The starting design is a helical minibinder of 86 residues that lays its second and fourth helices against the strands and loops of Rpo8, a DNA-directed RNA polymerase subunit from Acidianus. All structures and binding effects described here are computed, not measured.

Target sequence: MQSNTTEFKEDGIVNSIEAGALRDLYIVKINTDNINISLDVTRQINIFNKDEKVTIIISRTRPNFTDNDFCGQGYIVTEKKSDHGYVTIISLYGLIVRIESQQSFINKYGFNIMDHVYFCAIKS

Starting binder sequence: MTEENKKELQELKKELIKQRKEYIKKGKLSMEDDTLFSFSIEAVDQKPSEKLIKFIKKFISKVKKGKIEPYTVLMLKVELKEVLEQ

Co-folded model of the target and the binder:
């Protein structure tokens, strides 16, 4: 029996798409009930639009997705306490996912630092 | 930034391009490595700073010493993002 079910799955809304630090880099801001996400994308791979509904999945196992979805894989690099909660960093081939949450993301959802994970935004 | 620092940064850019070419020639360039090289090279022209000089020197040193392991690449990418967002 496969038993490792430490999966984050919540519906979210693309709040904004902002210019990143370099030309052709953008930051997609996505909010769910429990976390706020800043996702780096290049113009070439940016499938997001402002106000779009997405389902956010963060999982050690590969989720189902289609060519219309965003899915990356990588590692949970670090988590640090901030003034307003916790910040968790995931690196997807060099594109950074920044997760802000009130409680430790890794503890609440059963992840560990340097876990290999998939980060997907499913558009349906 | 001083003119000396700007010149130093351009020399560092040239070294990054050289090291990236060596990785490509040897078939060693992973997507993770390529992103780190590419963003560092682009940053020289777009966001020059003394912090970027320090970062690129560190990165080149690790490349030349053969100390570019997966965790090191991930941490360097985090550091680069922090440097660029200052």
């Amino acid at each position: 029996m496969q038993s490792n079910t430490t999966e984050f799955k919540e519906d979210g809304i693309v709040n904004s798409i902002e210019a990143g630090a370099l030309r052709d880099l953008y930051i997609v801001k996505i909010n769910t009930d429990n976390i706020n996400i800043s996702l780096d994308v290049t113009r070439q791979i940016n499938i997001f639009n402002k106000d779009e509904k997405v389902t956010i999945i963060i999982s050690r196992t590969r989720p189902n997705f289609t060519d219309n979805d965003f899915c990356g894989q990588g590692y949970i690099v670090t988590e640090k306490k901030s003034d307003h909660g916790y910040v968790t960093i995931i690196s997807l081939y060099g594109l950074i996912v920044r997760i802000e949450s009130q409680q430790s993301f890794i503890n609440k959802y059963g992840f560990n630092i340097m876990d290999h994970v998939y980060f997907c935004a499913i558009k349906s | 930034m001083t003119e000396e620092n700007k010149k130093e940064l351009q020399e560092l850019k040239k070294e990054l391009i050289k090291q990236r070419k060596e990785y490509i020639k040897k078939g060693k360039l992973s997507m993770e490595d390529d992103t780190l090289f590419s963003f560092s090279i682009e940053a020289v022209d777009q966001k020059p700073s003394e912090k970027l000089i320090k970062f690129i020197k560190k990165f080149i040193s690790k490349v030349k010493k053969g100390k570019i392991e997966p965790y090191t690449v991930l941490m360097l990418k985090v550091e680069l993002k922090e440097v660029l967002e200052q």

On helix 2, binder Met31, Glu32 and Thr35 gather around the target's loop residue Tyr93, while Phe39 and Gln46 lie against the region of target Leu22. On helix 4, Tyr71, Leu74 and Met75 cover a strand surface formed by target Tyr75, Val77 and Met114. Farther along, binder Lys77 meets target Gly94, Lys81 pairs with target Asp40, and Leu84 rests on target Ala21 and Leu22. Each variant is compared with its parent, the best design up to that point.

The model suggests that Lys81Asp leaves affinity for the target lower than before. The parent's lysine forms a salt bridge with target Asp40 and lies against Ile96. The variant has no reliable placement, but a short, negative side chain facing another aspartate would plausibly turn attraction into repulsion.

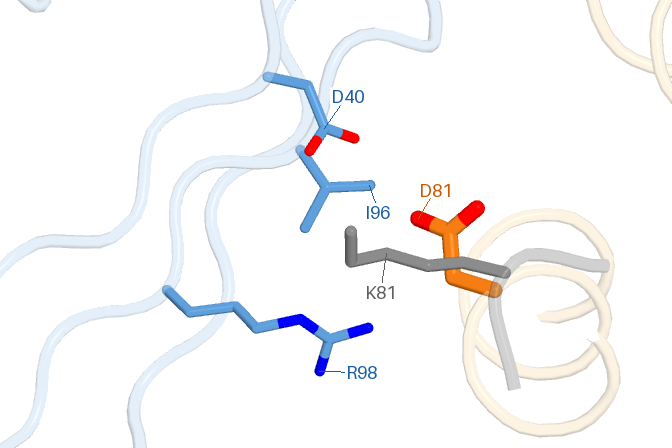
Lys81Asp near target Asp40, Ile96 and Arg98, with the old side chain in gray, the new one in orange and target residues in blue. Each close-up shows one of several predicted models, with close polar atoms joined by dashes; only those that persist from model to model count as bonds in the text.

With Ala43Thr, on helix 2, predicted affinity falls. The alanine only grazes target Leu22, and the threonine variant cannot be positioned with certainty. Threonine is larger and branches at its beta carbon, which suits helices poorly, though the contacts do not establish a cause.

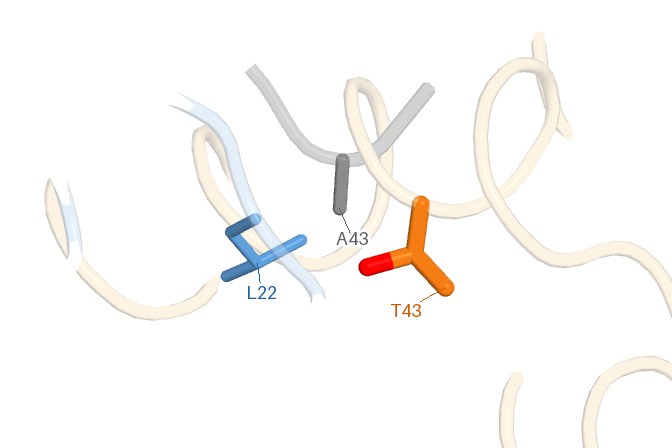
Ala43Thr beside target Leu22.

Glu85Val, at the end of helix 4, weakens computed affinity. The glutamate just brushes target Ile27, so valine might seem a natural hydrophobic partner, yet no dependable binding arrangement emerges. So light an original contact does little to explain the loss.

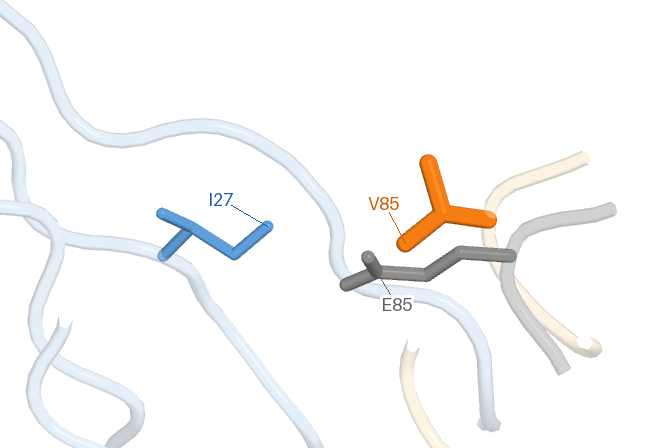
Glu85Val beside target Ile27.

Lys81Gln yields a binder expected to grip the target less firmly than the parent does, and its position on the target is uncertain. Glutamine can form hydrogen bonds but cannot replace the salt bridge to target Asp40. Since both a neutral and an acidic residue fare worse here, the positive charge probably matters.

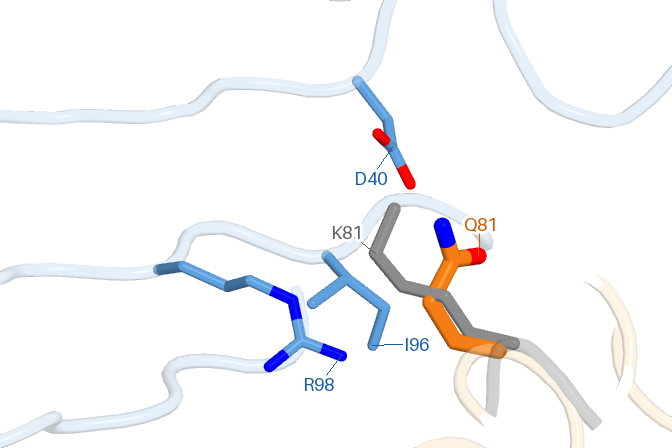
Lys81Gln near target Asp40, Ile96 and Arg98.

With Phe39Asn in place, the binder underperforms the parent in the prediction. The phenylalanine ring on helix 2 sits against target Leu22 and Leu25, whereas the variant finds no clear seat. A small polar amide is likely a poor cover for these leucines.

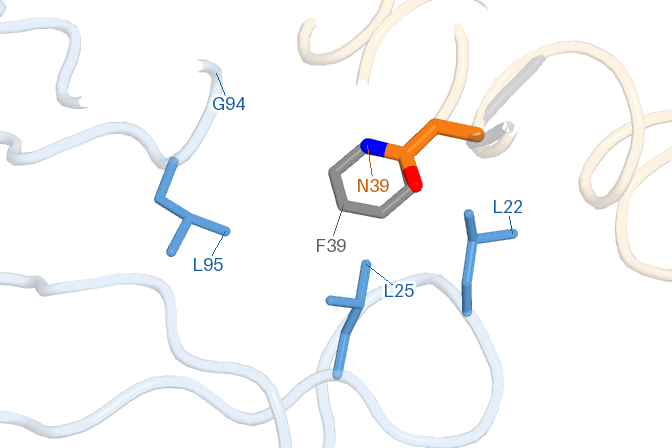
Phe39Asn, laid onto the parent's pose, with target Leu22, Leu25, Gly94 and Leu95.

The model suggests that Glu32Gln lowers affinity. Binder Glu32 leans on target Tyr93 and hydrogen-bonds to its backbone, while the variant's placement is unresolved. Glutamine keeps nearly the same shape, which points to a role for the charged carboxylate, a stronger hydrogen-bond acceptor than an amide.

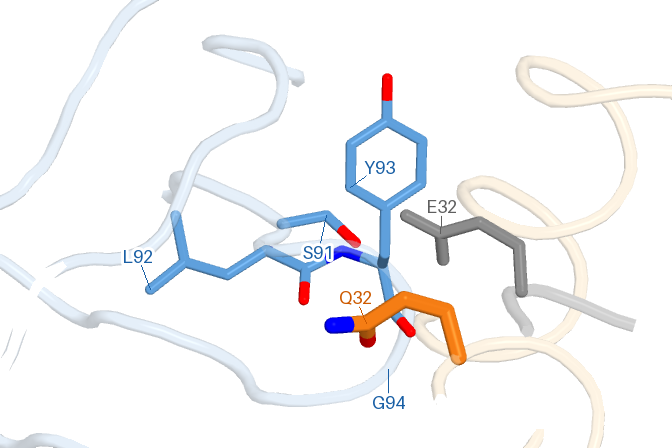
Glu32Gln beside target Ser91, Leu92, Tyr93 and Gly94.

With Lys81Arg+Val83Ile, computed affinity falls. Arginine preserves the charge that pairs with target Asp40 but changes its shape and reach, and binder Val83, also on helix 4, has no lasting contact with the target in the parent. The variant gives no trustworthy complex, and the loss cannot be assigned to either swap.

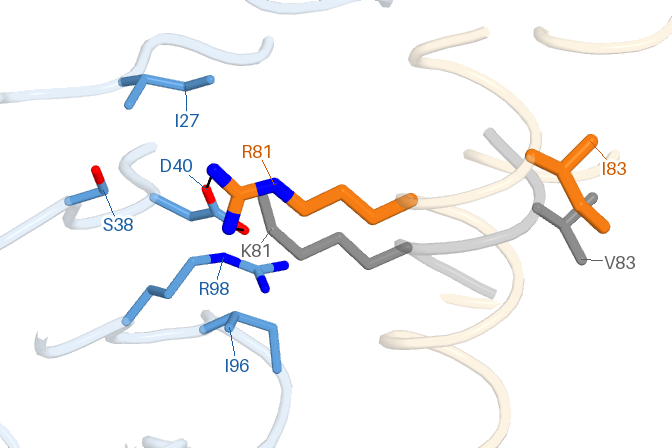
Lys81Arg+Val83Ile with target Ile27, Ser38, Asp40, Ile96 and Arg98.

Glu32Ile weakens predicted affinity, again without a well-defined placement. Isoleucine could in principle lie against target Tyr93, but its side chain cannot hydrogen-bond to the backbone. Both replacements at this position remove the carboxylate, so that group may help hold the binder at the loop. The starting design remains the parent.

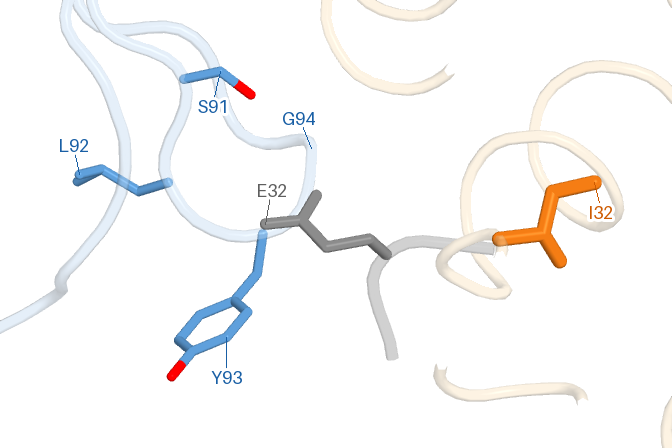
Glu32Ile, laid onto the parent's pose, with target Ser91, Leu92, Tyr93 and Gly94.

Lys77His yields a binder predicted to grip the target far more firmly than the parent does. Histidine rests on target Gly94 just as lysine did, and binder Thr35 gains packing against target Tyr93. Glycine has no side chain to pair with a charge, so a shorter, mostly neutral residue may let the helices settle more comfortably against this loop. The variant becomes the parent.

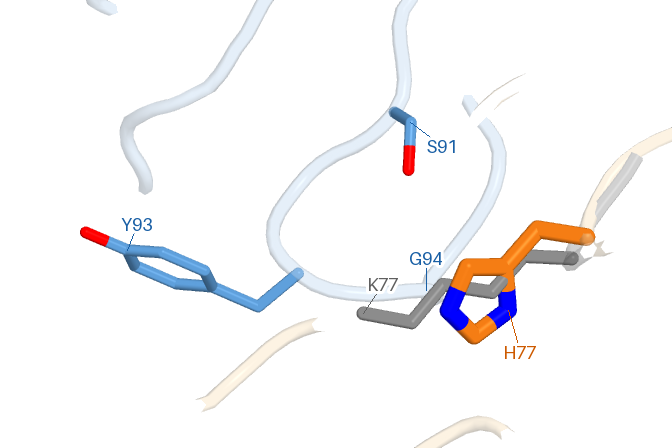
Lys77His beside target Ser91, Tyr93 and Gly94.

With Thr35Val+Lys81Arg in place, the binder is computed to underperform the new parent. Valine lacks threonine's hydroxyl, loses the hydrogen bond to the target's Tyr93 backbone, and only skims Tyr93 and Gly94. Arginine keeps the salt bridge to target Asp40 but gives up the contact with Ile96.

Elsewhere, binder Lys47 gains a hydrogen bond to the backbone of target Ala21, and binder Glu82 a salt bridge with target Lys80. These gains apparently fail to compensate, but either swap could be responsible, and neither is kept.

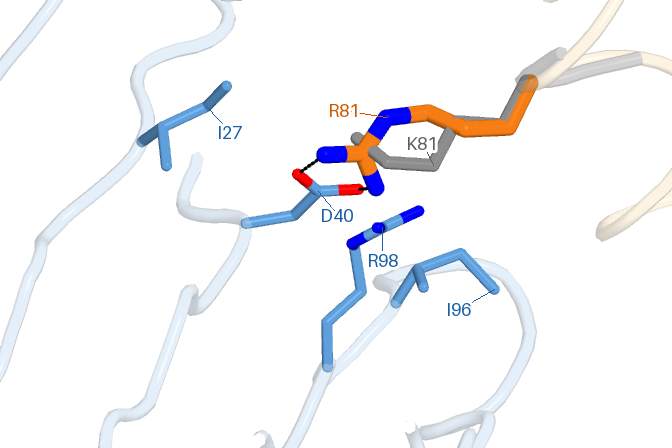
Lys81Arg near target Ile27, Asp40, Ile96 and Arg98.

The model suggests that Leu74Gln leaves affinity about where it was. The leucine covers target Tyr75, Val77 and Met114. Glutamine keeps Tyr75 but otherwise turns to Ser91 and Tyr93, hydrogen-bonding to the serine and to the tyrosine's backbone.

Binder Phe39 now reaches target Gly94 and binder His77 reaches Tyr93, but Met31 and Thr35 lose their hold on that tyrosine, including the threonine's hydrogen bond. The new interactions seem merely to replace the old, and the parent keeps its leucine.

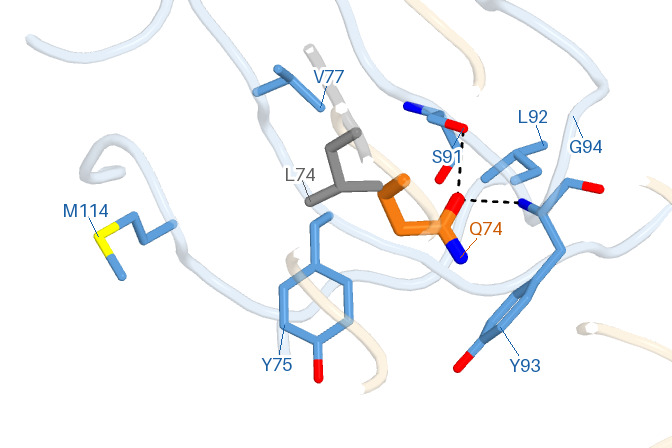
Leu74Gln among target Tyr75, Val77, Ser91, Leu92, Tyr93, Gly94 and Met114.

With His77Asn, predicted affinity rises. Asparagine lies against target Gly94 as histidine did, so a change of partners does not account for the gain. The progression from lysine to histidine to asparagine suggests that this spot against the loop suits a compact, uncharged side chain. Asn77 is carried forward.

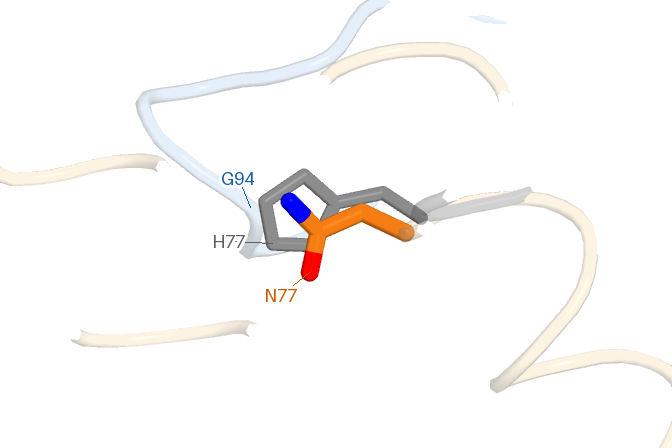
His77Asn beside target Gly94.

Phe39Leu leaves computed affinity essentially as it is. In the current parent, phenylalanine touches target Leu22, Leu25 and Leu95, and leucine retains Leu22 and Leu25. Set beside the poorer result for asparagine, this implies that the position needs hydrophobic bulk but not necessarily an aromatic ring. Phe39 stays.

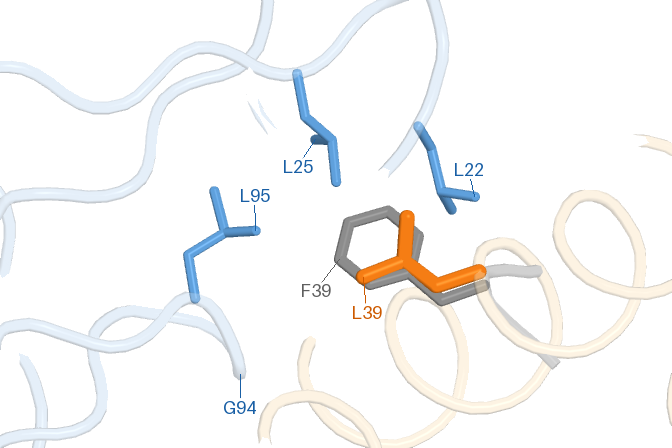
Phe39Leu with target Leu22, Leu25, Gly94 and Leu95.

Leu84Arg yields a binder expected to grip the target far less firmly than the parent does. Arginine still touches target Leu22 and adds a salt bridge with Asp40, but loses Ala21. Binder Gln46 also loses its hydrogen bond to the target's Arg23 backbone, Lys47 leaves target Ala21, and Met75 leaves target Val77. A long, charged residue on this nonpolar patch appears to disturb the seating of both helices, at a cost the new salt bridge cannot repay.

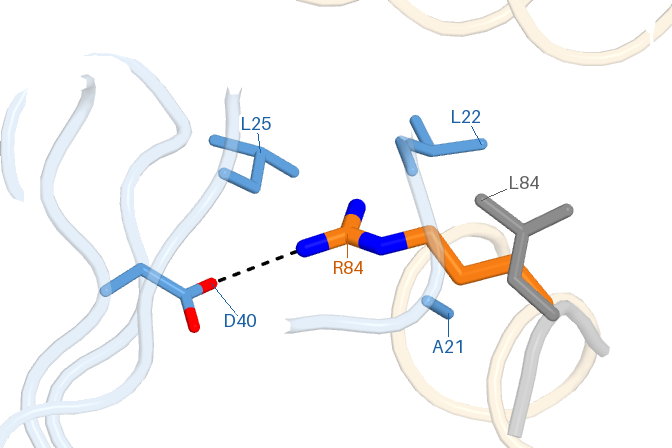
Leu84Arg with target Ala21, Leu22, Leu25 and Asp40.

With Glu42Gln+Pro70Leu in place, the binder outperforms the parent in the prediction. Position 42, on helix 2, only grazes target Leu22 with either residue. On helix 4, the proline makes no persistent contact, whereas leucine settles against target Tyr75. The added hydrophobic contact is a plausible source of the gain, but neither swap is tested alone, and both pass into the parent.

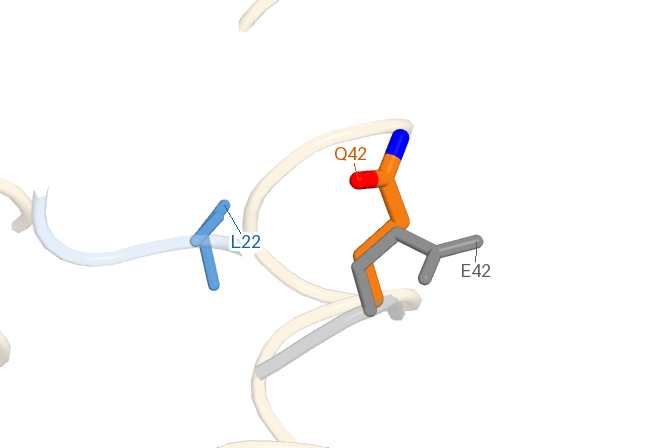
Glu42Gln beside target Leu22.

The model suggests that Lys6Leu leaves affinity roughly unchanged. This position is on helix 1, where neither residue makes sustained contact with the target, which fits the lack of effect. The swap is not adopted.

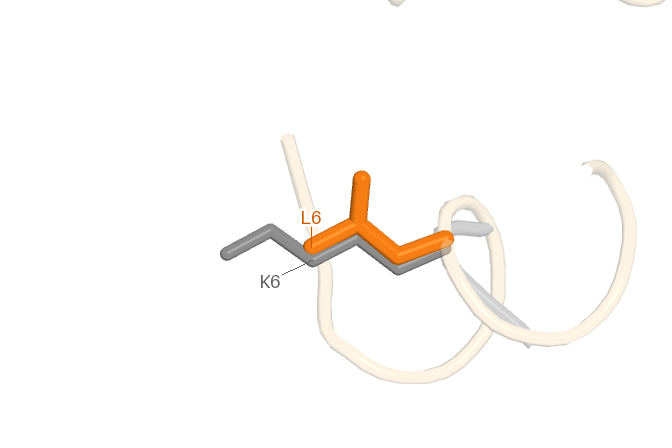
Lys6Leu, with no target residue close enough to be drawn.

The best design overall is therefore the starting binder with Glu42Gln+Pro70Leu+Lys77Asn. Its predicted binding is far better than that of the start, and its modelled interface is well defined.

Final binder sequence: MTEENKKELQELKKELIKQRKEYIKKGKLSMEDDTLFSFSIQAVDQKPSEKLIKFIKKFISKVKKGKIELYTVLMLNVELKEVLEQ

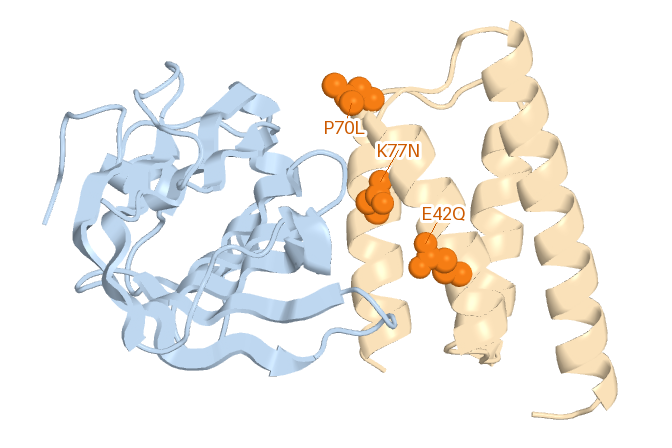
The final complex, with the target in pale blue, the binder in pale orange and the side chains that differ from the start as orange spheres.

Against this target, the predictions favor hydrophobic side chains over the nonpolar patches. Binder Leu84 covers target Ala21 and Leu22, and phenylalanine or leucine at binder position 39 covers Leu22 and Leu25. Binder Leu70, Tyr71, Leu74 and Met75 share the surface of target Tyr75, Val77 and Met114, although position 74 also tolerates glutamine.

At the target's Tyr93 and Gly94 loop, they favor a compact, neutral residue at binder position 77, with asparagine the best tried. Binder Thr35 hydrogen-bonds to the loop backbone, while Met31 and Glu32 lie against the tyrosine. Glutamate is preferred at 32, though its own hydrogen bond is absent from the final model. Binder Gln46 bonds to the target's Arg23 backbone, and salt bridges join binder Lys81 to target Asp40 and binder Glu82 to target Lys80.

The predictions disfavor removing the charge at binder position 32 or 81, asparagine at 39, the beta-branched residues tried at 43 and 85, and especially arginine at 84. A new hydrogen bond or salt bridge brings no predicted benefit in these variants when established contacts are lost along with it.